The starting design is an 89-residue minibinder set against a bacterial DUF3047 domain-containing protein. All structures and outcomes here are computed, so an effect on binding is a prediction and never a measurement.

Target sequence: MPLARWSTDSAEIVERIAFRLRAEAPANSRLLLWARHGRSVLLHLTSLRVSIRNGWLLANLLVETEPTGRRLLQFVLYLGDDGDSDGTRAGATIHTDSREGGQLVQLWGEDLQRAVWDGVLDIVEGSLHLAESRHRGLPLSLLGFSCSGNQLHVDIQAGEGA

Starting design: MLTIFLGKSSYEPIRKALKQQKDGGKKTLKIKDDNGKEVIFKFHLDEDGMLIIDVDVDEDEEDKAIKLLLKFLKSGSKEELEEFFKEDE

Backbone model:
Amino acid sequence: MPLARWSTDSAEIVERIAFRLRAEAPANSRLLLWARHGRSVLLHLTSLRVSIRNGWLLANLLVETEPTGRRLLQFVLYLGDDGDSDGTRAGATIHTDSREGGQLVQLWGEDLQRAVWDGVLDIVEGSLHLAESRHRGLPLSLLGFSCSGNQLHVDIQAGEGA
Amino acid sequence: MLTIFLGKSSYEPIRKALKQQKDGGKKTLKIKDDNGKEVIFKFHLDEDGMLIIDVDVDEDEEDKAIKLLLKFLKSGSKEELEEFFKEDE
């Protein structure tokens, strides 16, 4: 039984993912160009949307390269629902509806997925810090995180984790 | 006005060439579209070294400008991009 549960909606998740994508760019950046090895991708940052389903977090982002044009990428994260998993075994895939999108995923998918994950993990870490400030002197650990009720849930327990 | 920030895994040859310019890392790129109209891209570095590309176009022209920029960046070899961004003198 958790000591505490912190829950957040898609708006905060969008905000954290966008922060990770922007890195050092201004917080209101609309267009961000990533480039390496003679290849580039333009990120349409204001297109970022997050939907939360039981067990799943879905993130959509418009990206653009010269060979593929503008494509919608969907990041599908399995986080588990209430009582299903500890969330640490979450998996992720990237979907697109075209063969040209597959080339985008091959070139940039790992970097994009990392930003999405880092945004989710920022929320998990923030929730633990909030719990620590509220329960000073009590050792706390993450019990798990999951998605249900259109929210991301972070469950926190007393004691050291495994 | 269209503004594009160059983020993660930035184009290092462009950043390096701009840092070597004497007026603080500014360069103008002019590309003609299919109708012969010039689109002007102003490259510059902010105080933290972030590459910024400003394009003076109306909203209905942004998609064309983006396509021109991405085509330029794809077609340029490392040497061609370095040569373009070098100081003329």
């Amino acid at each position: 039984m958790p000591l505490a549960r912190w829950s957040t909606d898609s708006a905060e998740i969008v905000e954290r993912i966008a922060f990770r994508l922007r890195a050092e760019a201004p917080a209101n950046s609309r267009l961000l160009l990533w480039a390496r090895h003679g290849r580039s991708v333009l990120l349409h940052l204001t297109s970022l949307r997050v939907s939360i389903r039981n067990g799943w977090l879905l993130a959509n982002l418009l990206v653009e390269t010269e060979p593929t044009g503008r494509r919608l990428l969907q990041f599908v994260l399995y986080l588990g629902d209430d009582g299903d998993s500890d969330g640490t075994r979450a998996g992720a895939t990237i979907h697109t509806d075209s063969r040209e999108g597959g080339q985008l995923v091959q070139l940039w998918g790992e970097d994009l997925q990392r930003a999405v994950w880092d945004g989710v993990l920022d929320i998990v870490e923030g929730s633990l810090h909030l719990a620590e400030s509220r329960h000073r002197g009590l050792p706390l650990s993450l019990l798990g995180f999951s998605c249900s009720g259109n929210q991301l849930h972070v469950d926190i327990q007393a004691g050291e984790g495994a | 006005m269209l503004t594009i920030f160059l983020g993660k895994s930035s184009y290092e040859p462009i950043r390096k060439a701009l840092k070597q310019q004497k007026d603080g890392g500014k360069k103008t790129l002019k590309i003609k579209d299919d109708n012969g109209k010039e689109v002007i891209f102003k490259f510059h570095l902010d105080e933290d070294g972030m590459l910024i590309i400003d394009v003076d176009v109306d909203e209905d022209e942004e998609d064309k400008a983006i396509k021109l920029l991405l085509k330029f960046l794809k077609s340029g070899s490392k040497e061609e991009l370095e040569e373009f961004f070098k100081e003329d003198e």

The binder's first strand pairs with a target strand, through backbone hydrogen bonds from Phe5 to target Leu31 and Leu33, and from Gly7 to Leu33. Binder Leu2, Ile4 and Leu6 cover those same leucines. The second helix lies across neighbouring strands, with Ile66 against target Leu42 and Leu70 against Glu64, Thr65 and Glu66. Its Glu62, Asp63 and Lys74 form salt bridges with target Arg30, Arg70 and Glu66, respectively.

## Round 1: L2N

L2N is expected to hurt badly. Leu2, in the first strand, lies against target Leu31, whereas the asparagine variant cannot be placed reliably on the target. A polar amide is probably a poor cover for that hydrophobic side chain. The starting design remains the incumbent.

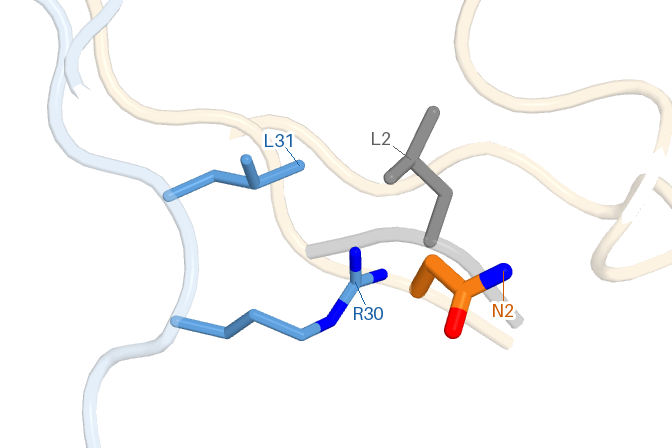
L2N laid onto the earlier pose near target Arg30 and Leu31, with the old side chain gray, the new one orange and target residues blue. Only one of the repeated predictions is pictured each time, with dashes for its possible hydrogen bonds; a bond that most other predictions lack is treated as absent in the text.

## Round 2: L2Y, D63N, I66L

Together, L2Y, D63N and I66L are expected to hurt severely, and are dropped. They put a bulky ring where Leu2 meets target Leu31, remove the charge that pairs with Arg70, and reshape the side chain touching Leu42. No dependable pose emerges, and the blame cannot be assigned to any one edit.

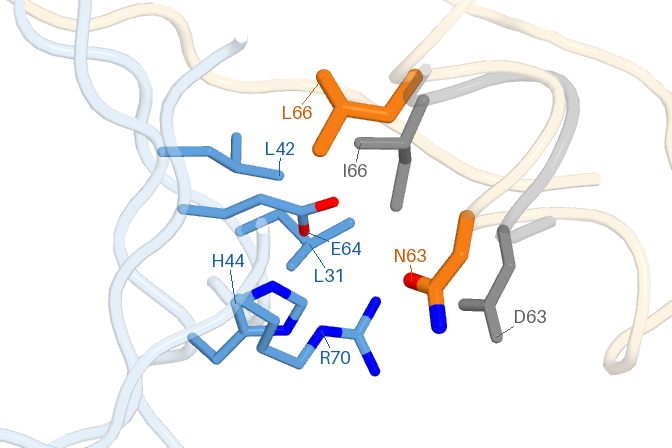
I66L and D63N laid onto the earlier pose, with target Leu31, Leu42, Glu64 and Arg70.

## Round 3: G7Q

G7Q is expected to help, and gives a new incumbent. This loop position just past the first strand keeps its backbone hydrogen bond to target Leu33 and now has a side chain to lay against Trp34. That added surface plausibly outweighs the loss of contact between binder Ile4 and target Leu42.

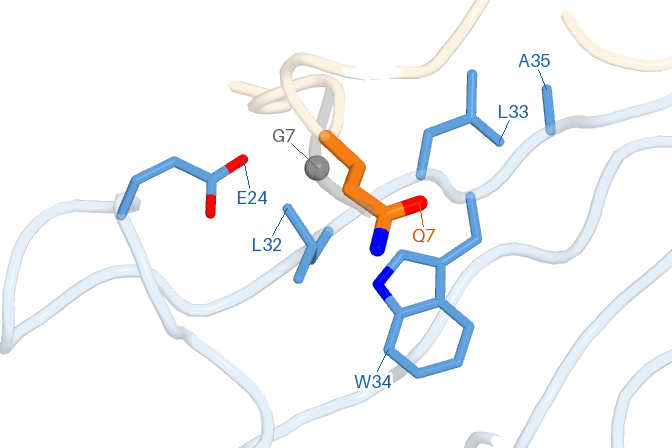
G7Q beside target Leu33, Trp34 and Ala35.

## Round 4: M50N

M50N is also expected to help, and is carried forward. Met50, in the fourth strand, rests on the target loop at Glu24 and Ala25, while the shorter asparagine only grazes those residues and Pro26. Elsewhere, binder Tyr11 gains a hydrogen bond to target Ser40, and binder Leu73 reaches Leu33. The benefit may be indirect, with a smaller side chain letting the binder settle differently.

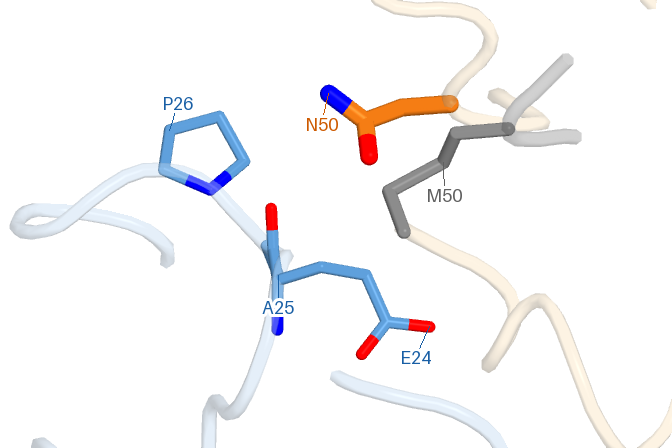
M50N next to target Glu24, Ala25 and Pro26.

## Round 5: V55I

V55I is expected to hurt, and the incumbent stands. Neither side chain at this fourth-strand position makes lasting contact with the target. Binder Ile4 regains target Leu42, but Tyr11 loses its hydrogen bond to Ser40. The extra methylene may shift the binder's own packing, though the contacts do not establish a cause.

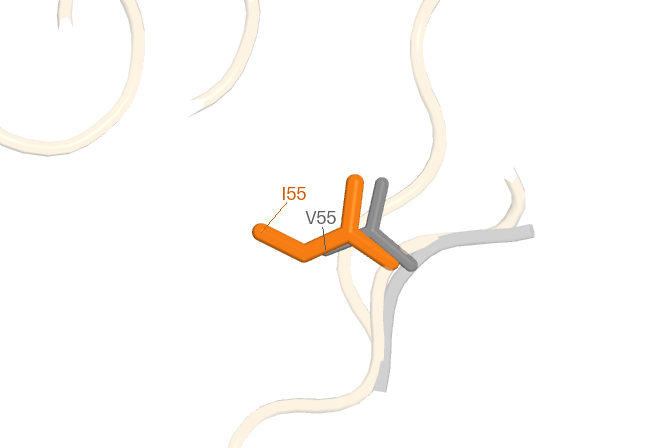
V55I, with no target residue close enough to draw.

## Round 6: F5Y, Y11F, K74S

The combination of F5Y, Y11F and K74S is expected to help, and all three enter the incumbent. Tyr5 keeps the phenylalanine's contacts with target Pro26 and Ser29, along with the strand pairing. In the first helix, Phe11 stays against target Leu33 and Ala35 but gives up the tyrosine's contact with Trp34 and its hydrogen bonds to Ser40 and the Trp34 backbone. Ser74 touches target Glu66, as the lysine did. These contacts do not explain the gain, and no single edit can take the credit.

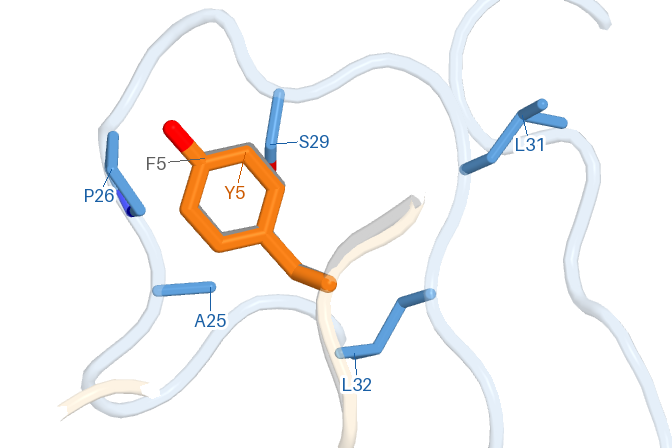
F5Y among target Ala25, Pro26, Ser29 and Leu31.

## Round 7: Q7H

Q7H is expected to hurt, so glutamine stays. Histidine preserves both the backbone hydrogen bond to target Leu33 and the contact with Trp34, leaving no obvious explanation. Perhaps a rigid ring adapts to this spot less well than a flexible chain.

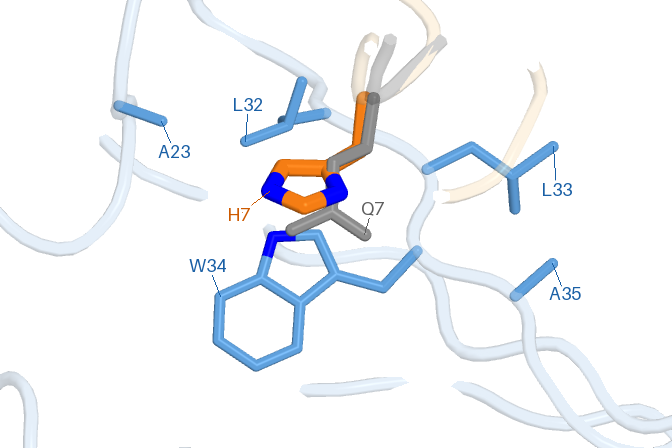
Q7H alongside target Leu32, Leu33 and Trp34.

## Round 8: I4V

I4V is expected to make little difference, and the incumbent keeps Ile4. Both side chains reach target Leu31 from the first strand. Both are also hydrophobic and beta-branched, which suits a strand, so the extra carbon appears dispensable.

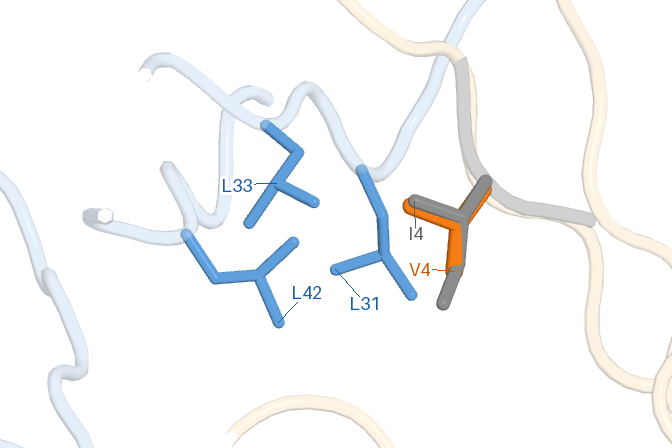
I4V with target Leu31, Leu33 and Leu42.

## Round 9: L29V, D34E, H44K

Taken together, L29V, D34E and H44K are expected to leave binding much as it is, and are not adopted. They fall in the binder's second strand, a loop and the third strand, and none holds a contact with the target before or after.

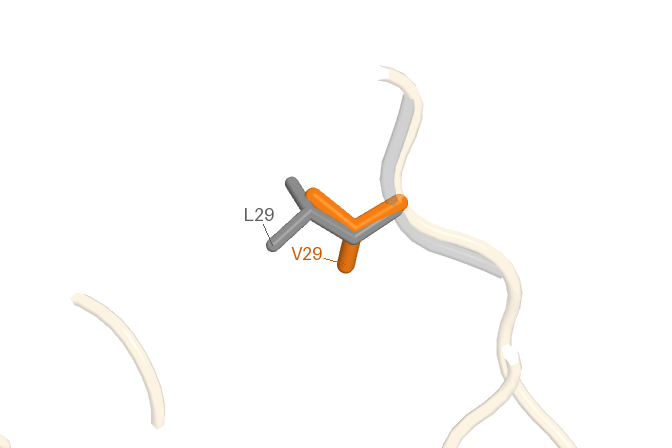
L29V, with no target residue near enough to show.

## Round 10: I14L

No real change is expected from I14L, so the incumbent stays. This swaps one hydrophobic isomer for another in the first helix, and neither engages the target.

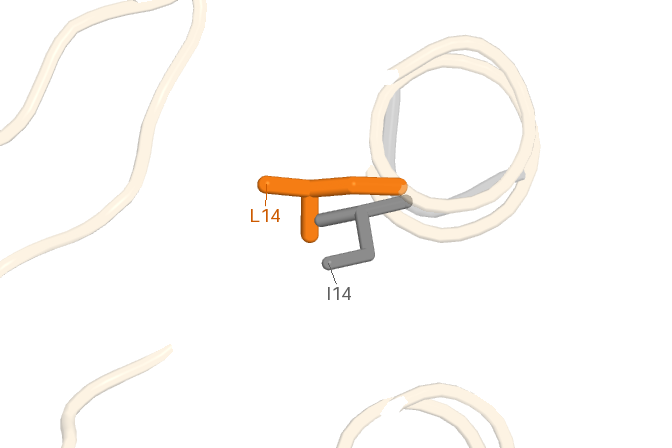
I14L, with no target residue within drawing range.

## Round 11: D60E

D60E is expected to be neutral, and is set aside. It lengthens an acidic side chain early in the second helix, but glutamate, like aspartate, finds no lasting partner on the target.

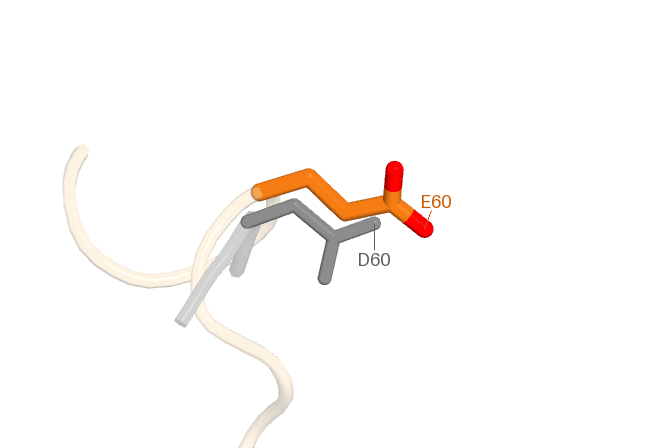
D60E, too far from the target for any of its residues to appear.

## Round 12: K86E

K86E is expected neither to help nor to hurt, and Lys86 remains. The charge reversal falls in the third helix, where neither residue makes a persistent target contact.

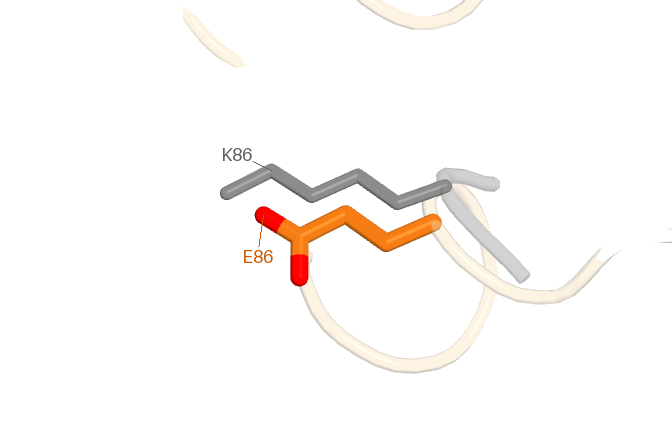
K86E, with no target residue close enough to include.

## Round 13: D63L

D63L is expected to hurt greatly, and is discarded. Asp63, in the second helix, forms a salt bridge with target Arg70, and with leucine there the binding pose becomes uncertain. Leucine offers arginine neither a charge nor a hydrogen bond, which suggests that this pairing anchors the helix. Round 2 fits that reading, although it changed other positions too.

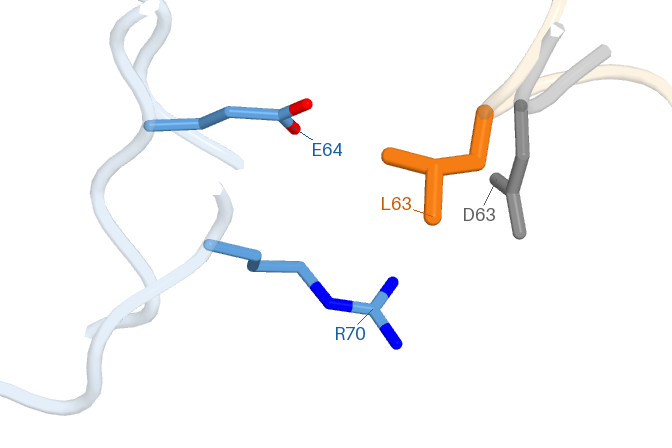
D63L near target Glu64 and Arg70.

## Round 14: E59K

E59K is expected to have little effect, and the incumbent is unchanged. Although it sits only about a helical turn from Asp63, neither glutamate nor lysine engages the target here. Charge on this helix seems to matter mainly where it has a partner.

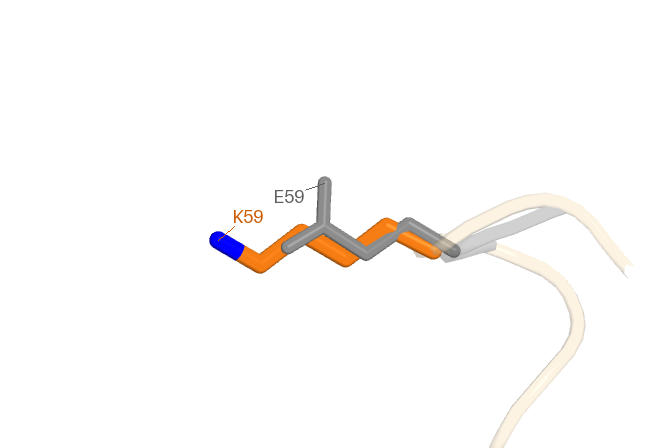
E59K, with no target residue near enough to draw.

## Round 15: Q21L

Binding is expected to stay about the same with Q21L, which is not taken up. The edit makes a binder loop more hydrophobic, but leucine settles against the target no more than glutamine does.

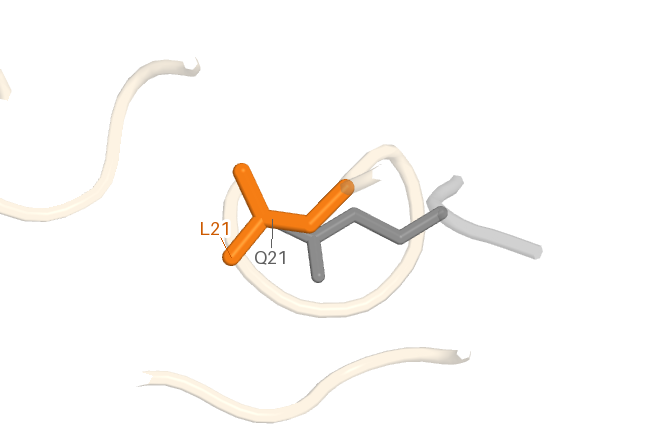
Q21L, with the old binder laid onto the new pose and no target residue in range.

## Round 16: L70G

L70G is expected to hurt a great deal, so the incumbent keeps its leucine. From the second helix, Leu70 spans target Glu64, Thr65 and Glu66, while glycine manages only a faint touch on Glu66. The likely cost is lost buried surface, perhaps compounded by glycine's tendency to loosen a helix.

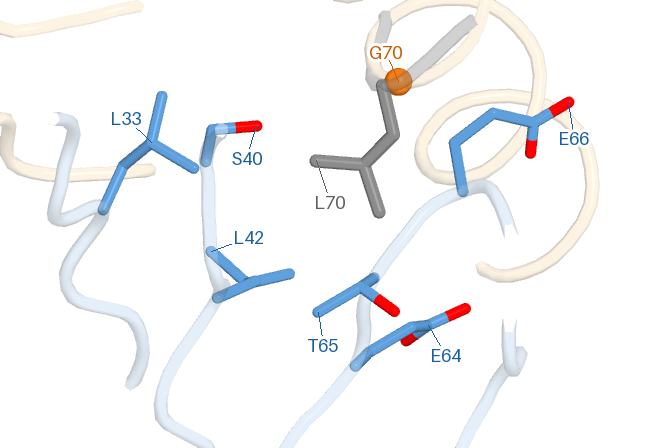
L70G facing target Leu33, Leu42, Glu64, Thr65 and Glu66.

## Round 17: Q7I

Q7I is expected to hurt sharply, and is rejected. Isoleucine retains the backbone hydrogen bond to target Leu33 and still meets Trp34, so the contacts alone do not account for the drop. Branching next to the backbone may strain this loop. With glycine and histidine also trailing glutamine, the position seems to prefer a long, flexible side chain.

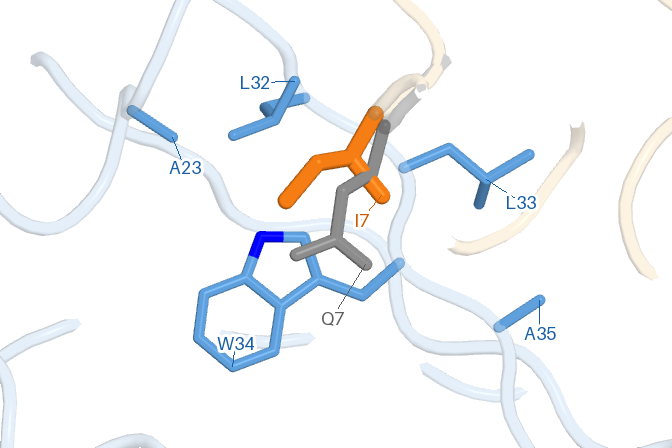
Q7I next to target Leu33, Trp34 and Ala35.

## The final design

The best design overall is the incumbent from round 6, carrying F5Y, G7Q, Y11F, M50N and K74S. It is predicted to bind far better than the start, with a confidently modelled interface.

Final design: MLTIYLQKSSFEPIRKALKQQKDGGKKTLKIKDDNGKEVIFKFHLDEDGNLIIDVDVDEDEEDKAIKLLLKFLSSGSKEELEEFFKEDE

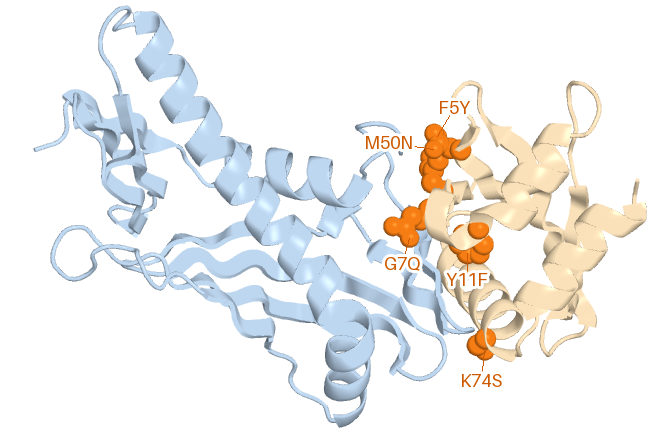
The whole final complex, with the target pale blue, the binder pale orange and side chains that differ from the start as orange spheres.

## What this target wants

The predictions favor a binder strand paired with target Leu31 and Leu33 through the backbone of positions 5 and 7. Hydrophobic side chains cover those leucines: isoleucine or valine at 4, and leucine at 6. An aromatic ring at 5 meets target Pro26 and Ser29, and glutamine is the best residue tried at 7, beside Trp34. In the final model the first helix extends this patch, with Lys8 forming a salt bridge to target Glu24, Ser10 hydrogen-bonding to the Ala35 backbone, and Phe11 against Leu33 and Ala35.

On the second helix, the predictions favor keeping an acid at 63 for target Arg70 and a substantial hydrophobic side chain at 70 for Glu64 through Glu66. Binder Glu62 and Ile66 add contacts with target Arg30 and Leu42, though neither was tested alone. At 50, small, polar asparagine is preferred to methionine.

The edits to avoid are asparagine in place of Leu2, histidine or isoleucine at 7, isoleucine at 55, leucine at 63 and glycine at 70. The other edits tried away from the interface are predicted to change little.